The starting design was a 92-residue helical minibinder that sat against 5-formyltetrahydrofolate cyclo-ligase from Eubacteriales, mainly through its second and third helices. All the structures and binding effects here came from computation, and none was measured.

Target sequence: MSVKGDLRRAFRQRRRDKINRAAADAAIARRVLDSSAYGQARVLLGYAALPEEIQTDGILHRALAEGKALYLPRCLDDAGQMAFYRVQALEELESGSFGVREPSLAAPQYNMDLDGQALCLVPGLCFDNKGYRLGYGKGYYDRFLAKFRGVTLGLCYNDFLQDCLPVGDYDLPVQQIATENRVFTVEQGAAYE

Starting binder sequence: MSRLFKSRAEMRAEARRIARRGFEIMLDESLSLAERRRRLLRFSNRNRAAVEEIQEDLAASSDPEDRELLDQYRELQRMYYTGAVSEYAADQ

Computed backbone of the complex, before any changes:
Amino acid sequence: MSVKGDLRRAFRQRRRDKINRAAADAAIARRVLDSSAYGQARVLLGYAALPEEIQTDGILHRALAEGKALYLPRCLDDAGQMAFYRVQALEELESGSFGVREPSLAAPQYNMDLDGQALCLVPGLCFDNKGYRLGYGKGYYDRFLAKFRGVTLGLCYNDFLQDCLPVGDYDLPVQQIATENRVFTVEQGAAYE
Amino acid sequence: MSRLFKSRAEMRAEARRIARRGFEIMLDESLSLAERRRRLLRFSNRNRAAVEEIQEDLAASSDPEDRELLDQYRELQRMYYTGAVSEYAADQ
């Protein structure tokens, strides 16, 4: 039994009970699209949202229409390895199990050294004000973020933003968070330690 | 557009059977994640019409039993897509 496990169950329930999710998702997408980080990025590392995640299709379509390079993730193994694959149109996504959309493994893989400035959209059940997130326990984004050197932006409902989440030794925070109401840079305590 | 089920009870029974099989595949630790994903995809494709109709029906329902069953389908999606640890695993 774990504190994180109890929190995951609680926030999954809160998400199921949340009303007007479509409007909230659209508002978050608007904030992302209007942000400086999005405007400056030539490359977007997004995600093809599962039904219960904050929906990103509007962001992804807009990025493609503006000529940004879009990459979407695919988990590679049980050990937490994740890679991002090029997508040139959302219609290219393969239909996976139970309707899950995923990029082709034959597509070019994102290479941080070659592909320029990137913005990474990071999903989670919730986030705290220091940028830590509650995810699903395998650490895929934490492992990716340990080597990623671009801008990271967590997407979170405003009412799910927490003061403080439990943080493990290998958890890594995002740099910015977008809610329905704003995009903000997280608190940077490490600068004074 | 054909309807696959004569009753809600029949739909629920099939939905439970599909979910149960999905978890059997995804929780089989003798298989690599890649093999579990391949087997679930093959199973889902063989049942595509049923899976689509079931998910649509369950998503439109306010009945607590249907919502709980939909949660199982959503969990299978997460396990398939992200390799996430199942909230339905025996021990946390």
């Amino acid at each position: 039994m774990s504190v994180k496990g109890d929190l995951r169950r609680a926030f999954r329930q809160r998400r199921r009970d949340k009303i007007n999710r479509a409007a909230a998702d659209a508002a978050i997408a608007r904030r992302v699209l209007d942000s400086s980080a999005y405007g400056q990025a030539r490359v977007l590392l997004g995600y093809a949202a599962l039904p219960e995640e904050i929906q990103t299709d509007g962001i992804l379509h807009r990025a493609l229409a503006e000529g940004k390079a879009l990459y979407l993730p695919r988990c590679l193994d049980d050990a937490g390895q994740m890679a991002f694959y090029r997508v040139q149109a959302l219609e290219e996504l393969e239909s996976g199990s139970f309707g899950v959309r995923e990029p082709s493994l034959a597509a070019p893989q994102y290479n941080m050294d070659l592909d320029g400035q990137a913005l990474c959209l990071v999903p989670g059940l919730c986030f705290d004000n220091k940028g830590y997130r509650l995810g699903y326990g395998k650490g895929y984004y934490d492992r990716f973020l340990a080597k990623f050197r671009g801008v990271t932006l967590g997407l979170c409902y405003n009412d799910f933003l927490q003061d403080c989440l439990p943080v493990g030794d290998y958890d890594l925070p995002v740099q910015q968070i977008a809610t329905e109401n704003r995009v903000f840079t997280v608190e940077q305590g490490a600068a004074y330690e | 557009m054909s309807r696959l089920f004569k009753s809600r009870a029949e739909m629920r029974a099939e939905a439970r059977r599909i979910a149960r099989r999905g978890f059997e595949i995804m929780l089989d630790e003798s298989l690599s994640l890649a093999e579990r994903r391949r087997r679930l995809l093959r199973f889902s494709n063989r049942n595509r019409a049923a899976v689509e109709e079931i998910q649509e029906d369950l998503a439109a329902s306010s009945d607590p039993e249907d919502r709980e069953l939909l949660d199982q389908y959503r969990e299978l999606q997460r396990m398939y897509y992200t390799g996430a640890v199942s909230e339905y695993a025996a021990d946390q």

Helix 2 of the binder lay along the target's G96, S97 and F98, and side chains from three binder helices gathered around that phenylalanine. Helix 3 also covered the target's L50, P51 and V100, and formed salt bridges to its R12, R16 and E52. Each mutant was made from the best design up to that point, which I'll call the reference, and compared with it. Substitutions always refer to the binder.

The first mutant was L40A, in helix 2. The leucine had packed against the target's S97 and F98, with a backbone hydrogen bond to S97. Introduced into this binder, L40A was a major setback for predicted binding. The mutant could not be placed on the target with any confidence. Alanine has the same backbone groups but little of leucine's nonpolar surface, so the side chain probably helped seat this part of the helix.

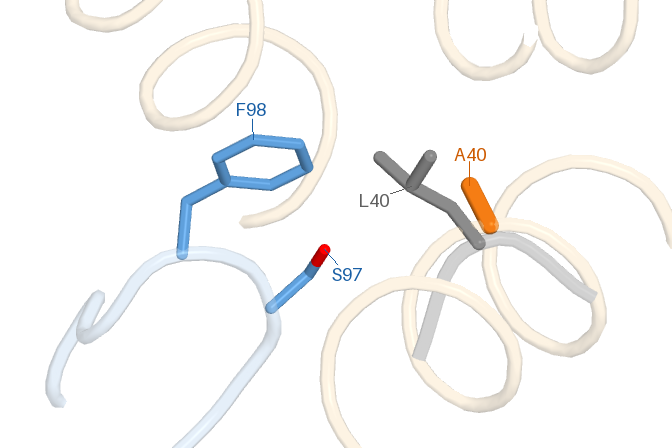
L40A beside the target's S97 and F98, with the mutant overlaid on the reference pose (old side chain gray, new one orange, target residues blue). Each close-up shows one of several predicted models, with close polar atoms joined by dashes; the description keeps to bonds found in a majority of the models.

R48E reversed a charge farther along helix 2, where the arginine had only grazed the target's S95. Following R48E, predicted binding was reduced. The glutamate found no lasting partner, although the binder's A84 picked up packing on the target's K138. So faint an original contact hardly explained the loss, but arginine's reach may have been useful here.

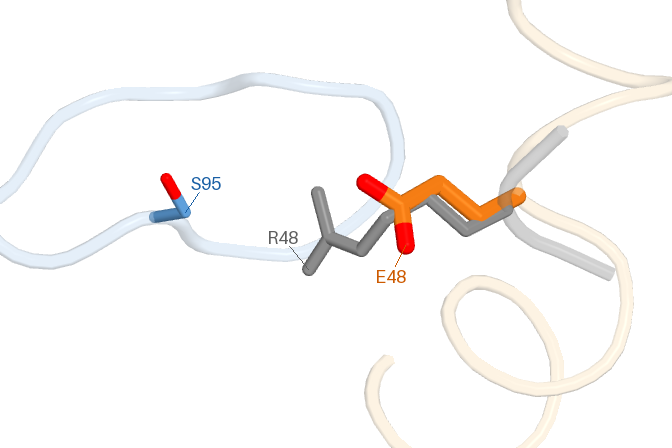
R48E and the target's S95.

L40F put an aromatic ring in place of the leucine that lay against the target's S97 and F98. The complex with this mutant was predicted to be much looser than with the reference. The phenylalanine still touched F98 but lost both the packing and the backbone hydrogen bond to S97. The binder's S44 also switched its hydrogen bond from the F98 backbone to S97. With both a smaller and a larger residue faring badly, position 40 seemed to need a particular shape as well as hydrophobicity.

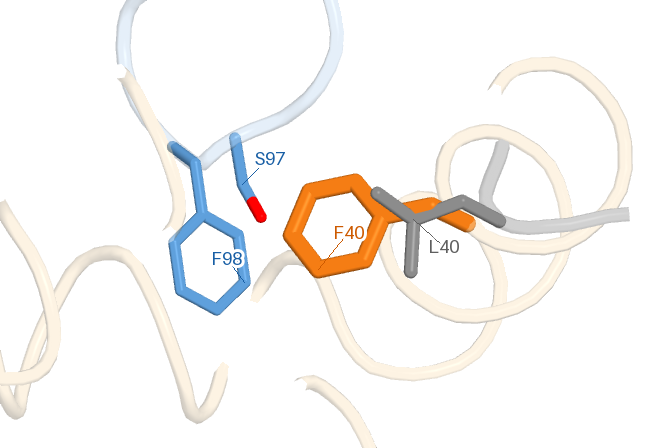
L40F with the target's S97 and F98.

V51I added one carbon to a helix 2 valine that packed on the target's F98. The model estimated that V51I boosted binding, and the mutant became the reference. Isoleucine packed on the same ring, and the binder's L41 gained a backbone hydrogen bond to the target's S97. The extra carbon plausibly filled spare room beside F98 while preserving valine's branched shape.

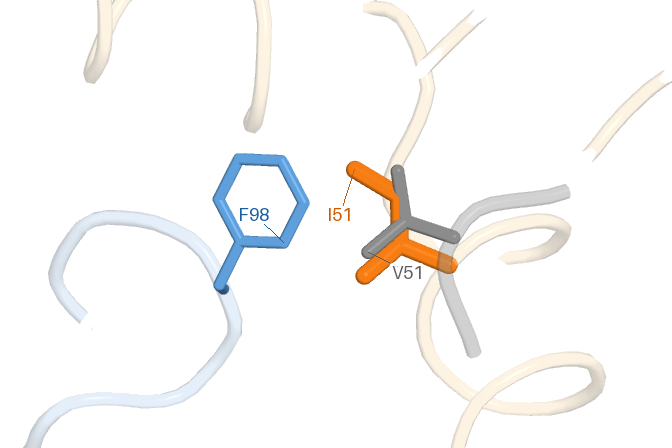
V51I next to the target's F98.

I51F enlarged the same side chain again, replacing the isoleucine that rested on the target's F98. This substitution was a severe setback for modelled binding. The new ring still contacted F98, but the binder's Q77 lost its packing on the target's P51. The space that accepted isoleucine was probably too small, or the wrong shape, for a rigid aromatic group.

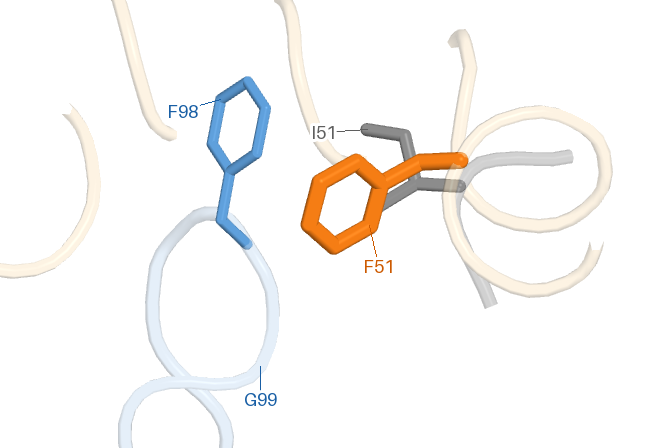
I51F with the target's F98 and G99.

E87Y changed a glutamate in helix 4 that only brushed the target's G5, R8 and R12. Afterward, predicted binding was essentially unaltered, so the reference kept E87. Tyrosine packed on R12, as aromatic rings often do on arginine, but that contact seemed to be worth no more than a negative charge near this basic helix.

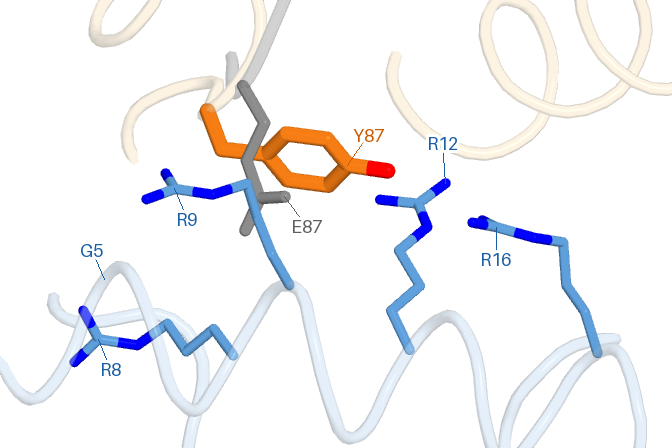
E87Y with the target's G5, R8, R9, R12 and R16.

Y81R replaced a helix 3 tyrosine that packed on the target's L50 and V100. The complex bearing Y81R was predicted to be tighter than the reference complex, and this mutant, V51I/Y81R, took over as the reference. Arginine retained the packing on both residues while adding a hydrogen bond to the backbone of the target's A48 and a salt bridge to its E53. It apparently suited a mixed site, with its carbon chain covering the nonpolar part and its charged tip reaching the polar groups beyond.

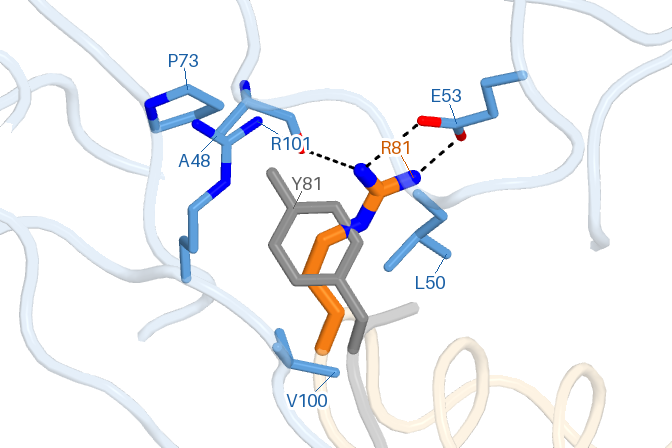
Y81R among the target's A48, L50, E53, P73, V100 and R101.

R67Q removed a charge from helix 3. That arginine had formed a salt bridge with the target's D17 and a hydrogen bond to the backbone of its R16, while sitting close to R16's positive charge. By the model's estimate, binding hardly changed, and R67 stayed. Glutamine made only marginal contact with R16, and the binder's Q55 lost its hydrogen bond to the target's F98 backbone. Losing an attraction and a repulsion together may have roughly cancelled out.

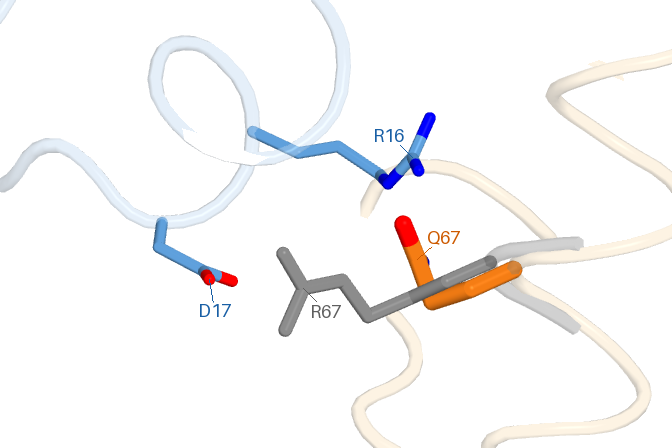
R67Q near the target's R16 and D17.

Q77L made a helix 3 position nonpolar. The glutamine had hydrogen-bonded to the backbone of the target's F98 and packed on its V100. In this binder, Q77L was a large setback for predicted binding. Leucine actually packed more widely, on the target's L50, P51, F98 and V100, but its side chain could not form the hydrogen bond. The binder's S44, R48 and Y80 also lost their hydrogen bonds to the target's F98, S95 and E102, respectively. Glutamine probably helped align a polar network that extra hydrophobic contact could not replace.

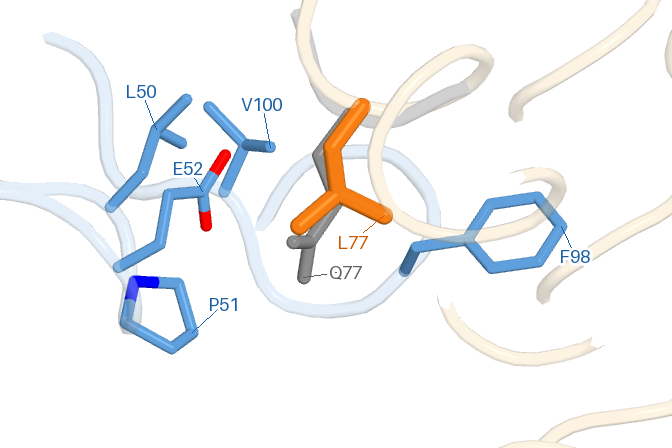
Q77L with the target's L50, P51, E52, F98 and V100.

S44A took the hydroxyl off a helix 2 serine that packed on the target's S97 and F98 and hydrogen-bonded to the F98 backbone. With that substitution, computed binding was reduced. Alanine preserved the packing and lost only the hydrogen bond, which made this a fairly clean indication that the hydroxyl mattered.

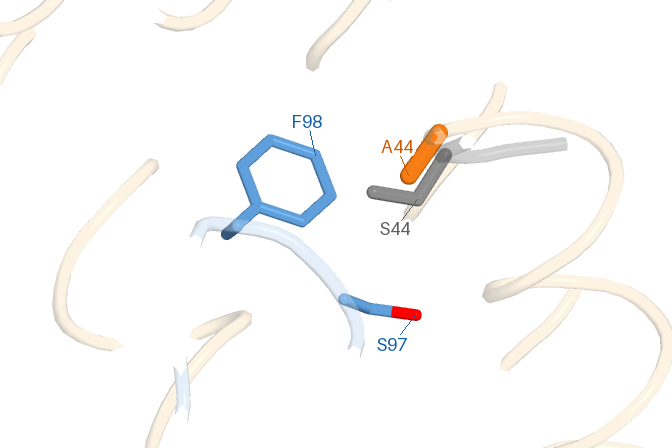
S44A against the target's S97 and F98.

A89E added a negative charge in helix 4, at an alanine with no persistent target contact. The resulting complex was predicted to be about as tight as the reference complex, and the substitution was not kept. Glutamate found no steady partner either, though the binder's R67 gained packing on the target's R16. The position was presumably too far from the target to matter.

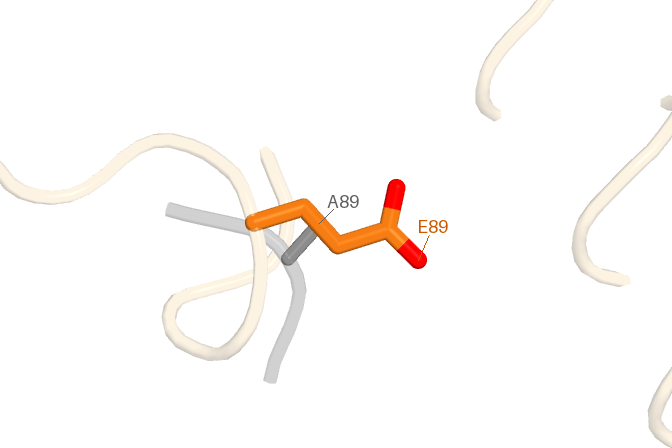
A89E, with no target residue close enough to be drawn.

R48S shortened the helix 2 arginine, which in the current reference hydrogen-bonded to the target's S95. The model estimated that R48S diminished binding. Serine made no stable contact with the target. Since a neutral residue had now fared worse as well as an acidic one, the earlier loss was probably about giving up arginine's long, hydrogen-bond-donating side chain more than about adding negative charge.

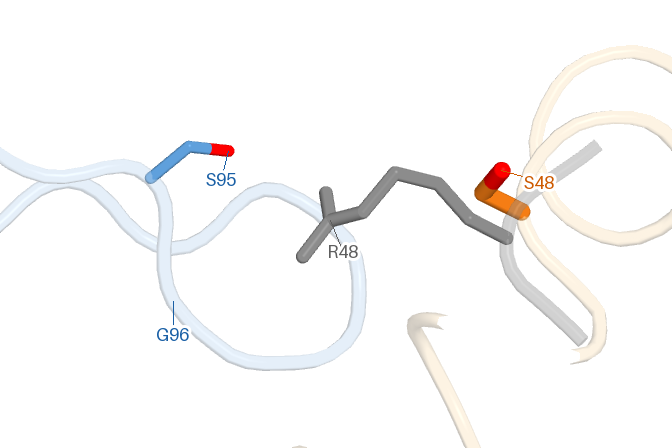
R48S with the target's S95 and G96.

L40Y exchanged the leucine packed on the target's S97 and F98, and backbone-bonded to S97, for a ring carrying a hydroxyl. It was a major setback for predicted binding. No reliable bound arrangement emerged, so there were no new contacts to interpret. Together with alanine and phenylalanine, it suggested a closely fitted site that tolerated neither a gap nor aromatic bulk.

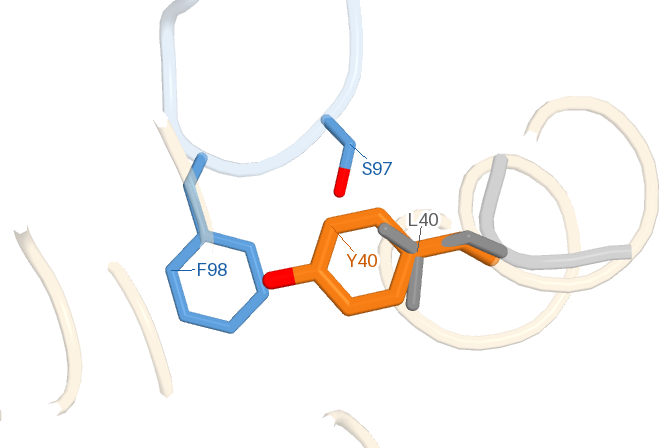
L40Y beside the target's S97 and F98.

E87D shortened the helix 4 glutamate, which by then formed a salt bridge with the target's R12. Following E87D, modelled binding was practically unaltered, and the reference stood. Aspartate paired with the target's R8 instead, while the binder's L33 lost its packing on the target's D78. With several arginines on this target helix, one partner could apparently stand in for another. As with tyrosine, position 87 looked forgiving.

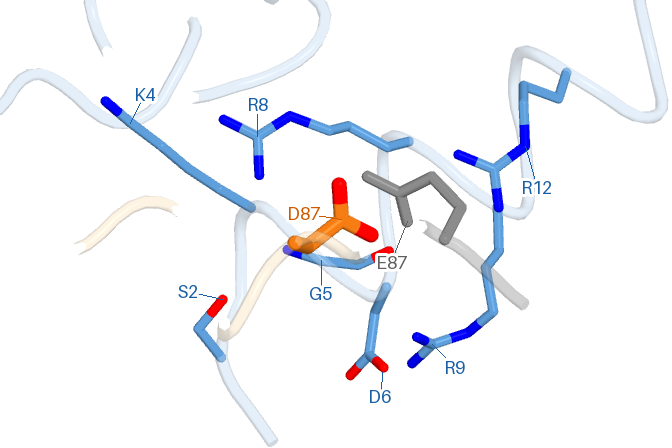
E87D with the target's S2, K4, G5, D6, R8, R9 and R12, the reference binder overlaid on the mutant's pose.

R81D reversed the charge of the arginine that packed on the target's L50 and V100, bonded to its A48 backbone and paired with its E53. The complex with R81D was expected to be far looser than with the reference. The model found no convincing placement for this mutant. Aspartate probably failed on two grounds, being too short to cover the nonpolar patch as tyrosine and arginine had, and bringing negative charge toward E53.

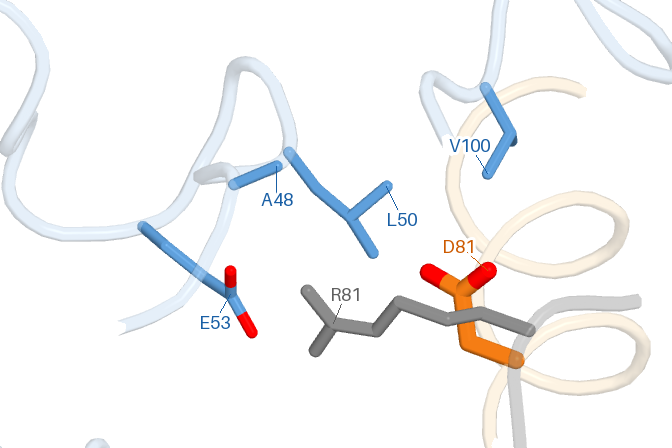
R81D overlaid on the reference pose, with the target's A48, L50, E53 and V100.

R74P placed a proline within helix 3, where the binder's arginine had packed on the target's P51 and E52. The model estimated that it sharply diminished binding. Proline scarcely reached E52, and the losses spread: the binder's L41 and S44 lost hydrogen bonds to the target's S97 and F98, and its D71 stopped packing on the target's R16. Proline lacks the backbone NH that a helix relies on, so this may have reflected a distorted helix as much as a missing arginine.

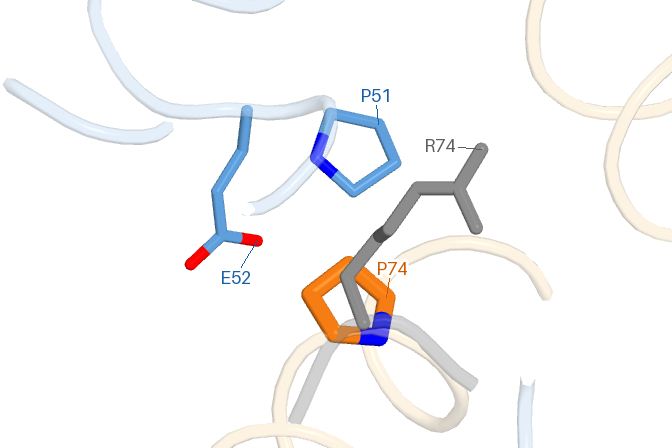
R74P with the target's P51 and E52.

E75D trimmed one carbon from a helix 3 glutamate that formed a salt bridge with the target's R12. Introduced into this binder, E75D was an improvement for predicted binding, and it was carried into the reference. Aspartate kept the salt bridge while the surrounding contacts rearranged. The binder's D71 also paired with R12, its R74 gained a salt bridge to the target's E52, and its E87 gave up R12 for a hydrogen bond to the backbone of the target's G137. The shorter side chain may have held R12 where D71 could share it.

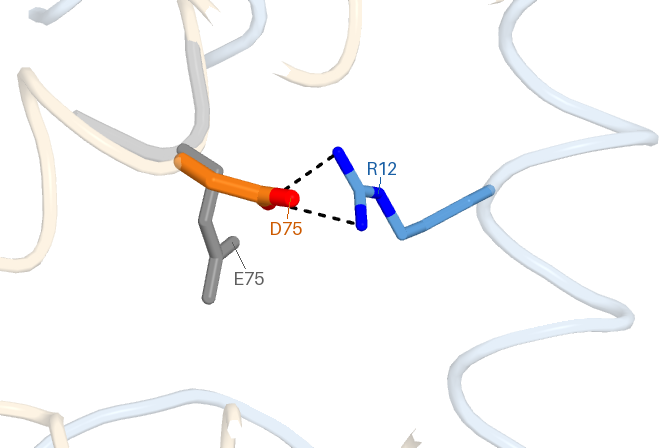
E75D and the target's R12.

R48E was then tried on the V51I/E75D/Y81R reference, in which the arginine hydrogen-bonded to the target's S95. Predicted binding was again reduced. Glutamate had no steady contact, the binder's S44 and Q55 lost their hydrogen bonds to the target's F98 backbone, and its R74 lost the salt bridge to the target's E52. New contacts from the binder's S44 to the target's S97, and from its T82 to the target's Y140, evidently did not compensate. The preference for arginine thus held in different backgrounds.

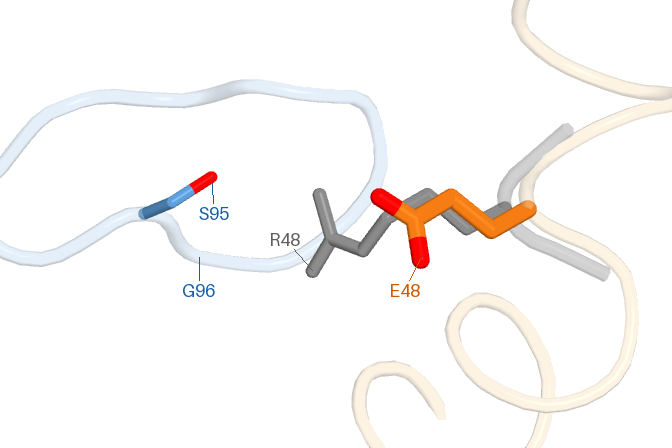
R48E with the target's S95 and G96.

The best design overall was V51I/E75D/Y81R. It was predicted to bind far better than the starting design, and its interface was modelled with confidence.

Final binder sequence: MSRLFKSRAEMRAEARRIARRGFEIMLDESLSLAERRRRLLRFSNRNRAAIEEIQEDLAASSDPEDRELLDQYRDLQRMYRTGAVSEYAADQ

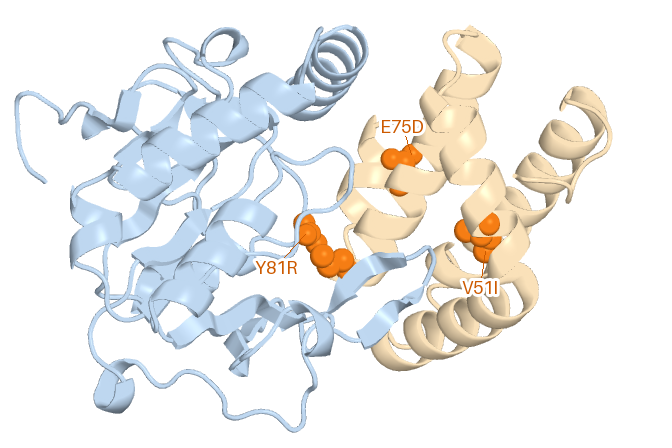
The whole final complex, with the target pale blue, the binder pale orange and the side chains that differ from the start shown as orange spheres.

For this target, the predictions favored a close aliphatic fit around S97 and F98, with leucine at binder position 40 and isoleucine at 51. They also favored polar side chains alongside that packing: the binder's S44 and Q77 to hydrogen-bond to the target's F98 backbone, and its R48 to reach the target's S95. At binder position 81, the preferred residue was arginine, long enough to cross the target's L50 and V100 and positive enough to pair with its E53. Facing the target's R12, aspartate at binder position 75 did better than glutamate. Binder positions 67, 87 and 89 tolerated the substitutions tried.

The changes to avoid, by these predictions, were aromatic rings at binder positions 40 and 51, alanine at 40, nonpolar replacements at 44 and 77, a short or acidic residue at 48 or 81, and proline at 74 in the helix that carried so much of the interface.